# Fitting a minibinder to an ASCH domain protein

A phenylalanine on a target strand did double duty at this site: its backbone paired with a binder strand, while its ring offered a surface for nonpolar packing. It belonged to an ASCH domain-containing protein from Eubacteriales, the target of a 68-residue minibinder.

Target sequence: MVKLVFYLLYCCAAIKSCGLSGILFKAMDQVEKFVKDSGLTISAYNVCFYDRNGTDEILDNILCGKKRANTGLFSLFEAQMQLLPRTGDYTVVLDSDMQPRCITRTTKVEVVPFEDVTADCAAAEGDGTLAAWKKAHRKAFAAACEKIGRNFDESMKCVCEYFDVVYRADGQ

Starting binder: MTREERKKLISAMAAPIIKALLEEGEPEAAEALAAKVDDFVDSPDGAGMFQFPRYRLKDGRELKLSNT

The predicted pose of the binder on its target:
Amino acid sequence: MVKLVFYLLYCCAAIKSCGLSGILFKAMDQVEKFVKDSGLTISAYNVCFYDRNGTDEILDNILCGKKRANTGLFSLFEAQMQLLPRTGDYTVVLDSDMQPRCITRTTKVEVVPFEDVTADCAAAEGDGTLAAWKKAHRKAFAAACEKIGRNFDESMKCVCEYFDVVYRADGQ
Amino acid sequence: MTREERKKLISAMAAPIIKALLEEGEPEAAEALAAKVDDFVDSPDGAGMFQFPRYRLKDGRELKLSNT
Repeated sequence: MVKLVFYLLYCCAAIKSCGLSGILFKAMDQVEKFVKDSGLTISAYNVCFYDRNGTDEILDNILCGKKRANTGLFSLFEAQMQLLPRTGDYTVVLDSDMQPRCITRTTKVEVVPFEDVTADCAAAEGDGTLAAWKKAHRKAFAAACEKIGRNFDESMKCVCEYFDVVYRADGQ
Repeated sequence: MTREERKKLISAMAAPIIKALLEEGEPEAAEALAAKVDDFVDSPDGAGMFQFPRYRLKDGRELKLSNT
């Protein structure tokens, strides 16, 4: 509780002292405008972004259709009290400058043990082979589990979310 | 935008969610989100995906934020 109060006070002070209030409102307005411009009837949406070494590589894979899925660990959703993705969910994806670039719609959600994740899922994530996918995700999930006081094992459930791009900012 | 500006903006975008969780009596979820944000913004190699989460409260309602 005390740590969270200091965190919120720090964020408020940083916003005021650095002029970030204008930047924050502009970013939120741009997301809202992007959703309105899409013509989609959206009552609620997620907001996310991807960062690989400070680049938009992963976002670019989404925009070109190479990445059509994302996989998370079920235990992390539970530990964070976060809603699981649901079919029909919309997500606004931001770039590294926090600008909206596309809207995705979740088309399928599967909950399967890590050991049962398929080559189709790995391909949909744009990560190449299933073996390469498992190597990278085993490492990432083990690190994430450690932070919540757990040991990762192959039987832990993964949430495999598939999605399509349903609206995108046109390139100029 | 600079790396420091992006870190501050991500933290600032999470703050209303953290505040809403505290107002709804969900301090554990609020602390988990703050830790997730700190972990992401402090990662030296980039953290992959970050999603500003949506929450289901203990009474079944989805957490709502003011957006006017």

The structures and effects on binding described here were all computed, not measured. Each mutant was built on the best design so far, called the reference, and its substitutions were kept only if it beat that design.

## G48→L

Binder G48, in the loop before the first strand, made a backbone hydrogen bond with target D51. With leucine there, the prediction was essentially unchanged. The new residue lost that bond and only grazed target Y50, D51 and I58, apparently finding little use for its bulk.

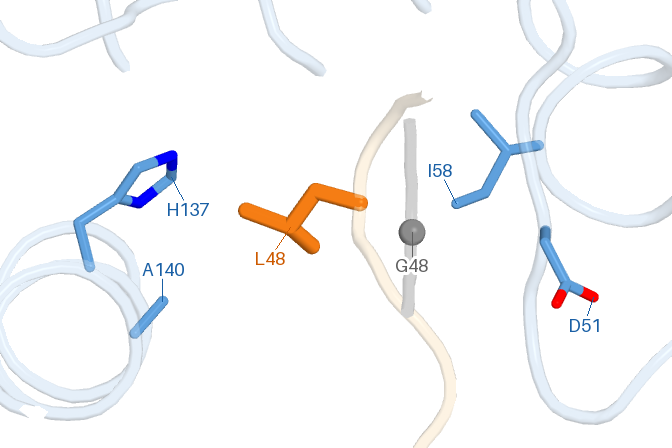
G48→L, with the old residue in gray, the new one in orange and target residues including D51 and I58 in blue. Throughout, dashed lines are the polar contacts of just the one model drawn; the text goes by what most predictions agree on, which may be fewer bonds.

## E31→D/D38→L

In the binder's second helix, E31 hydrogen-bonded to the backbone of target M1, and D38 brushed target Y7. The modelled interface improved greatly, making this mutant the reference. D31 bonded to the backbones of target M1, K3 and L4, while L38 packed against target K3, F6 and Y7. Aspartate may cap the start of the target helix, and leucine suits aromatic neighbors, but neither was tested alone.

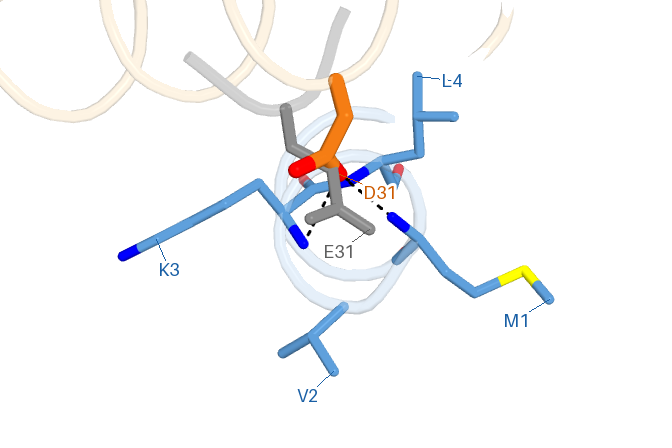
E31→D beside target M1, V2, K3 and L4.

## D39→E/Y55→P

Binder D39, in the second helix, formed a salt bridge with target K147; Y55, in the second strand, lay against target M81 and Q82. The pair came out far behind in the prediction. E39 kept the bridge, but P55 scarcely reached target M81. Proline is the likelier culprit, since it removes a ring suited to packing and tends to disrupt strands.

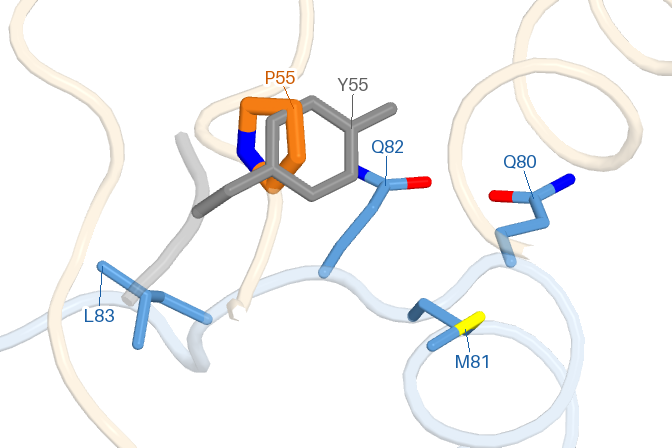
Y55→P with target Q80 through L83.

## P16→L

Binder P16, in the first helix, had no consistent target contact. The modelled interaction got stronger with leucine, and the substitution was kept. L16 settled against target L24 and M28, and binder A12 and M13 gained contacts on that patch. Leucine probably filled out the hydrophobic surface, and removing proline may also have steadied the helix.

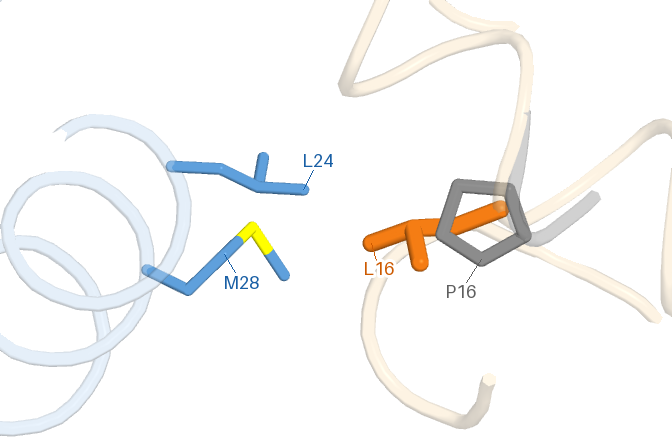
P16→L next to target L24 and M28.

## L38→R/F50→S

Binder L38 rested on target Y7, and F50, in the first strand, paired its backbone with target F49. This mutant was much less likely to bind, by the model. R38 held no steady contact, while S50 kept the pairing and touched target Y50. Losing either hydrophobic side chain could have been responsible.

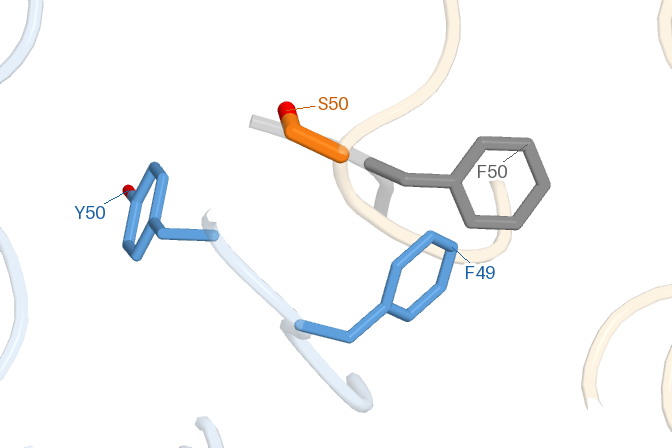
F50→S alongside target F49 and Y50.

## F52→E

Binder F52, just past the first strand, met target V47 through both packing and a backbone hydrogen bond. Glutamate was far inferior by the score. The binder could no longer be placed with confidence, suggesting that this nonpolar spot tolerates a charge poorly or needs the ring.

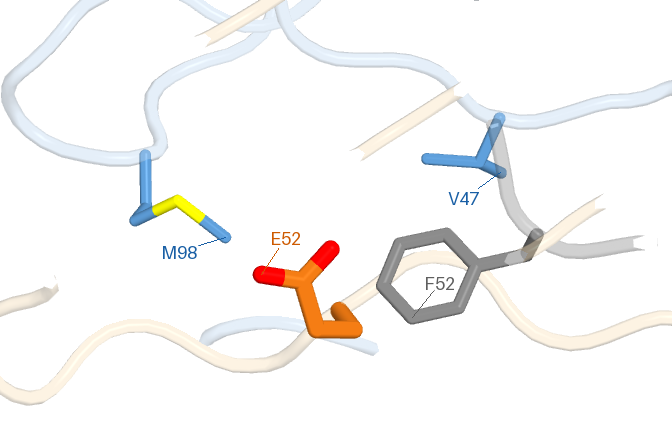
F52→E laid onto the earlier design's pose, near target V47 and M98.

## L9→Y/E62→Y

Binder L9, in the first helix, nestled among target I23, L24, A27 and M98. In the third strand, binder E62 touched target L83 and formed a salt bridge with R86. The modelled interface deteriorated sharply. Y9 kept the same neighbors, whereas Y62 traded both partners for target A44. Crowding at position 9, the lost bridge, or both may explain it.

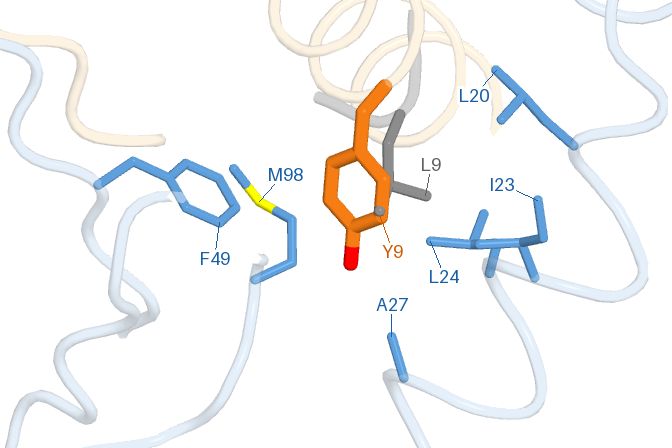
L9→Y among target I23, L24, A27 and M98.

## E28→F/V41→M

On the binder's second helix, E28 leaned on target M81 and V41 just reached target Y10. The prediction put this mutant far behind. It had no reliable pose, so contacts could not explain the loss.

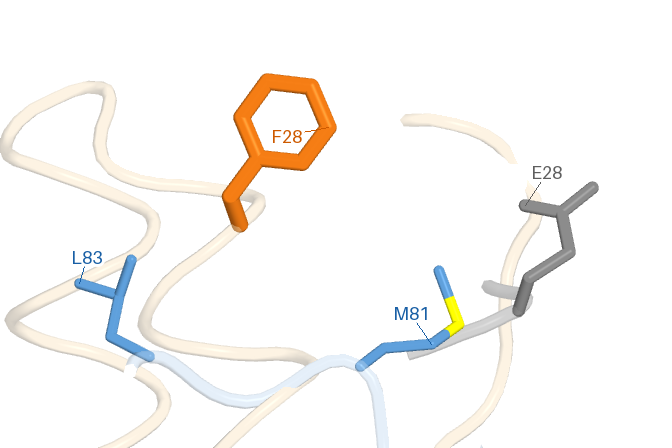
E28→F superimposed on the earlier design's pose, with target M81 and L83.

## G46→N

Binder loop residue G46 skimmed target D51 and N53. Asparagine came out about level by the score. It touched the same residues just as lightly, suggesting a peripheral position.

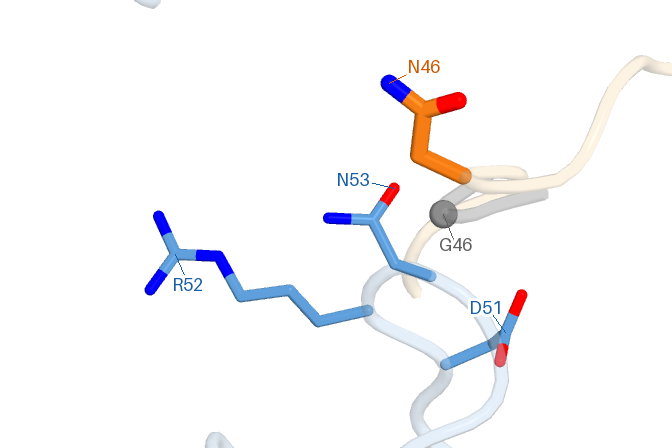
G46→N near target D51, R52 and N53.

## R3→D/E62→M

Both binder residues formed salt bridges, R3 from the first helix to target D51, and E62 to target R86. The modelled interaction got much weaker. No trustworthy pose emerged, though removing two favorable charge pairs and putting an acid near target D51 is a plausible cause.

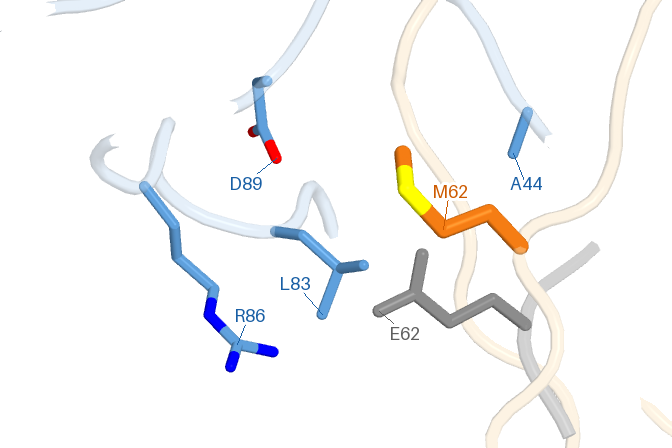
E62→M with target A44, L83, R86 and D89.

## Q51→R/Y55→F

Binder Q51, in the first strand, contacted target C48, while Y55 lay on target M81 and Q82. The prediction hardly moved. R51 added a salt bridge to target E161, and F55 kept the M81 contact. Small losses, including binder F40's contact with target F49, may have offset any gain.

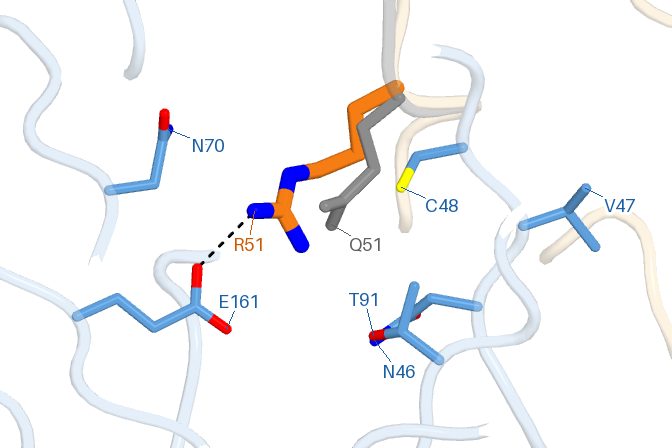
Q51→R with target residues including C48, N70 and E161.

## A12→E/F40→Y

Binder A12, in the first helix, sat against target L20 and L24; F40, in the second, met target F49. This mutant was inferior by the score. The binder shifted, leaving E12 with only glancing contacts, although Y40 gained a hydrogen bond to target D51. A larger, charged residue facing leucines may have forced the move.

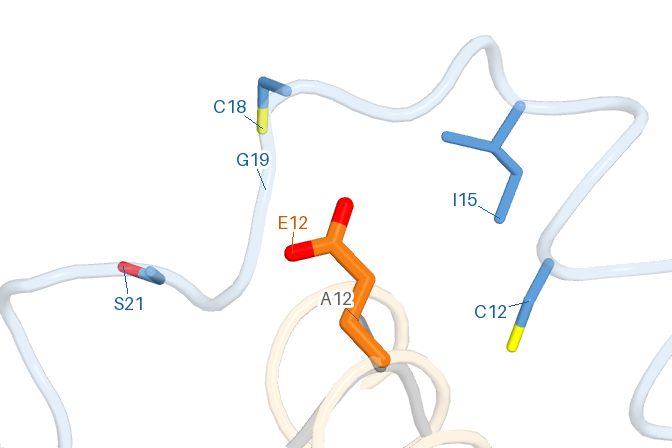
A12→E near target C12, I15 and S21, with the old binder laid onto the new pose.

## G48→N/Y55→E

Binder G48 bonded to the backbone of target D51, and Y55 covered target M81 and Q82. By the model, binding became far less likely. The binder's placement was uncertain. Since position 48 had tolerated leucine, suspicion falls more on the lost ring at 55.

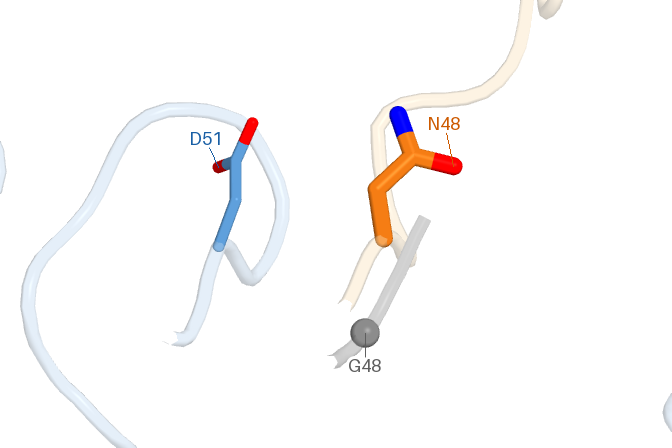
G48→N beside target D51.

## K7→Y/A32→G

Binder K7, in the first helix, had no regular partner, while A32, in the second, touched target Q80. The modelled interface deteriorated badly. The new tyrosine found no partner either, and G32 barely reached Q80. Glycine may have loosened the helix, though its effect was not isolated.

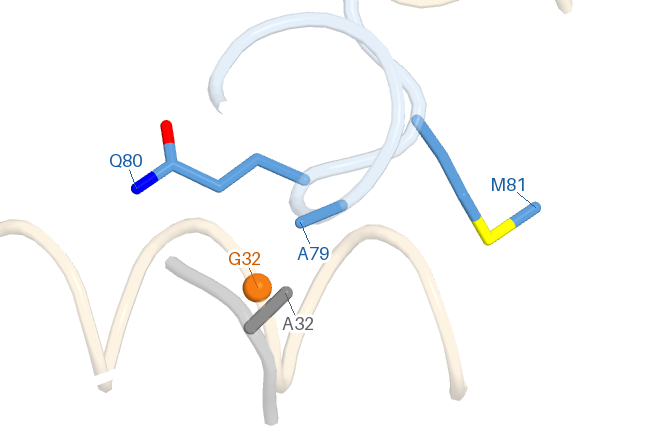
A32→G near target A79, Q80 and M81.

## A47→R/R54→M

In the binder's loops, A47 grazed target D51, while R54 hydrogen-bonded to target N46, L83 and L84 and formed a salt bridge with D89. The modelled interaction stayed about as strong. R47 merely brushed target T55, and M54 kept only the backbone bond and packing with target L83. Relief of repulsion from nearby target R86 may have balanced the lost polar contacts.

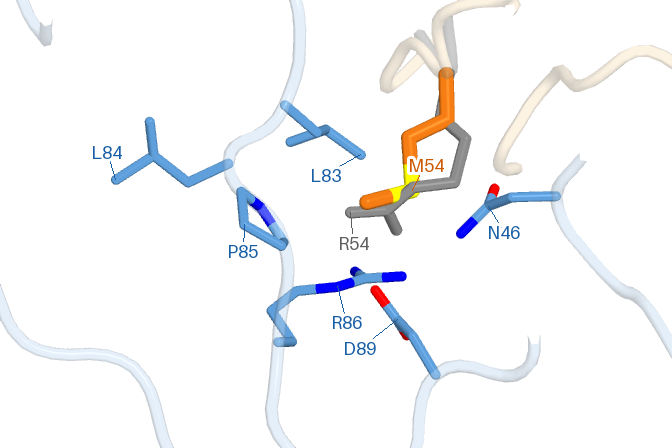
R54→M amid target N46, L83, R86 and D89.

## G48→E/K64→N

Binder G48 had its backbone bond to target D51, and loop residue K64 touched target A44, close to the like-charged R86. This mutant came out ahead in the prediction and became the reference. E48 kept the bond, formed a salt bridge with target R52 and packed against I58. N64 hydrogen-bonded to the backbone of target Y45. Both substitutions plausibly suit the nearby target arginines, so neither can take sole credit.

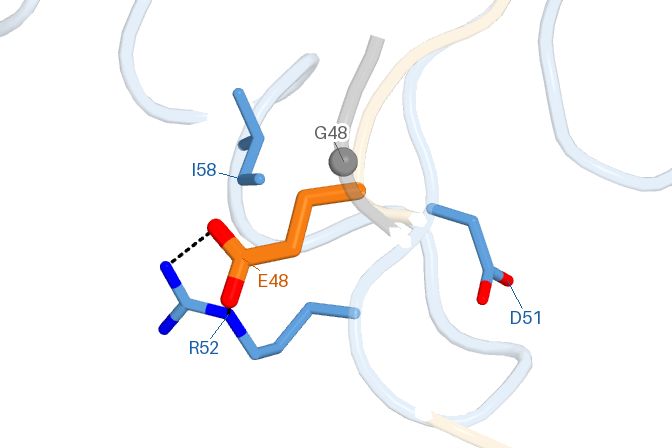
G48→E with target D51, R52 and I58.

## K8→E/Y55→F

Binder K8, in the first helix, lightly touched target Y10 and L20, and Y55 rested on target M81 and Q82. The mutant roughly tied with the reference by the score. E8 contacted target A14, and F55 retained both partners, suggesting that the tyrosine hydroxyl mattered little.

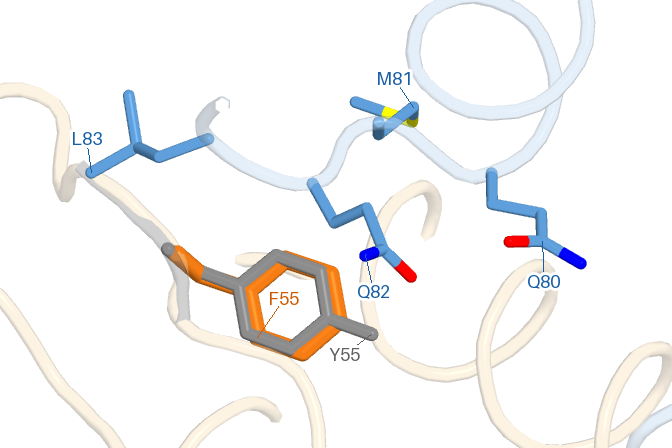
Y55→F beside target Q80 through L83.

## The design with P16→L/E31→D/D38→L/G48→E/K64→N

The best design carried these five substitutions. It was far superior to the start by the score, and its interface was predicted with confidence.

Final binder: MTREERKKLISAMAALIIKALLEEGEPEAADALAAKVLDFVDSPDGAEMFQFPRYRLKDGRELNLSNT

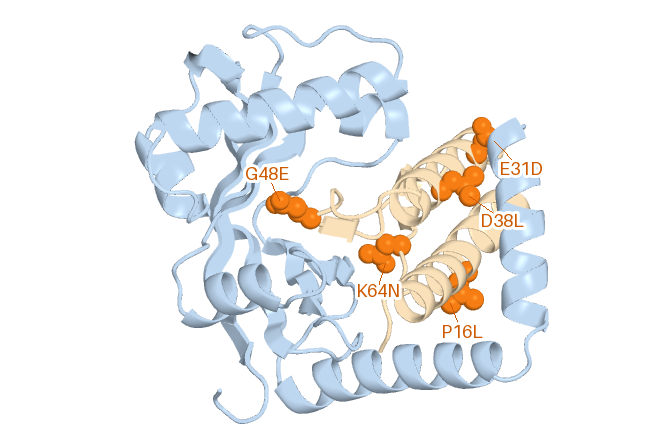
The final complex, with the target in pale blue, the binder in pale orange and side chains that differ from the start as orange spheres.

## What this target wants from a binder

The predictions favor a nonpolar helix face, with binder L9, A12, M13 and L16 covering the patch around target I23, L24, M28 and M98. Leucine at 16 was the only gain traced to a single substitution. On the second helix, they favor the combination of aspartate at 31, against the target's N-terminal backbone, and leucine at 38, against target Y7.

Binder positions 48, 50 and 52 supply backbone pairing with target D51, F49 and V47. The model prefers phenylalanine to glutamate at 52 and appears to want an aromatic ring at binder 55, beside target M81. Around target R52 and R86, it favors a binder with glutamates at 48 and 62 and a neutral asparagine at 64, though that evidence came from paired substitutions.

The predictions argue against charges at nonpolar binder positions, most clearly 52 and probably 12, 38 and 55. Proline in the second strand and glycine in the second helix also look risky. An extra salt bridge or hydrogen bond did not ensure stronger predicted binding when packing was lost elsewhere.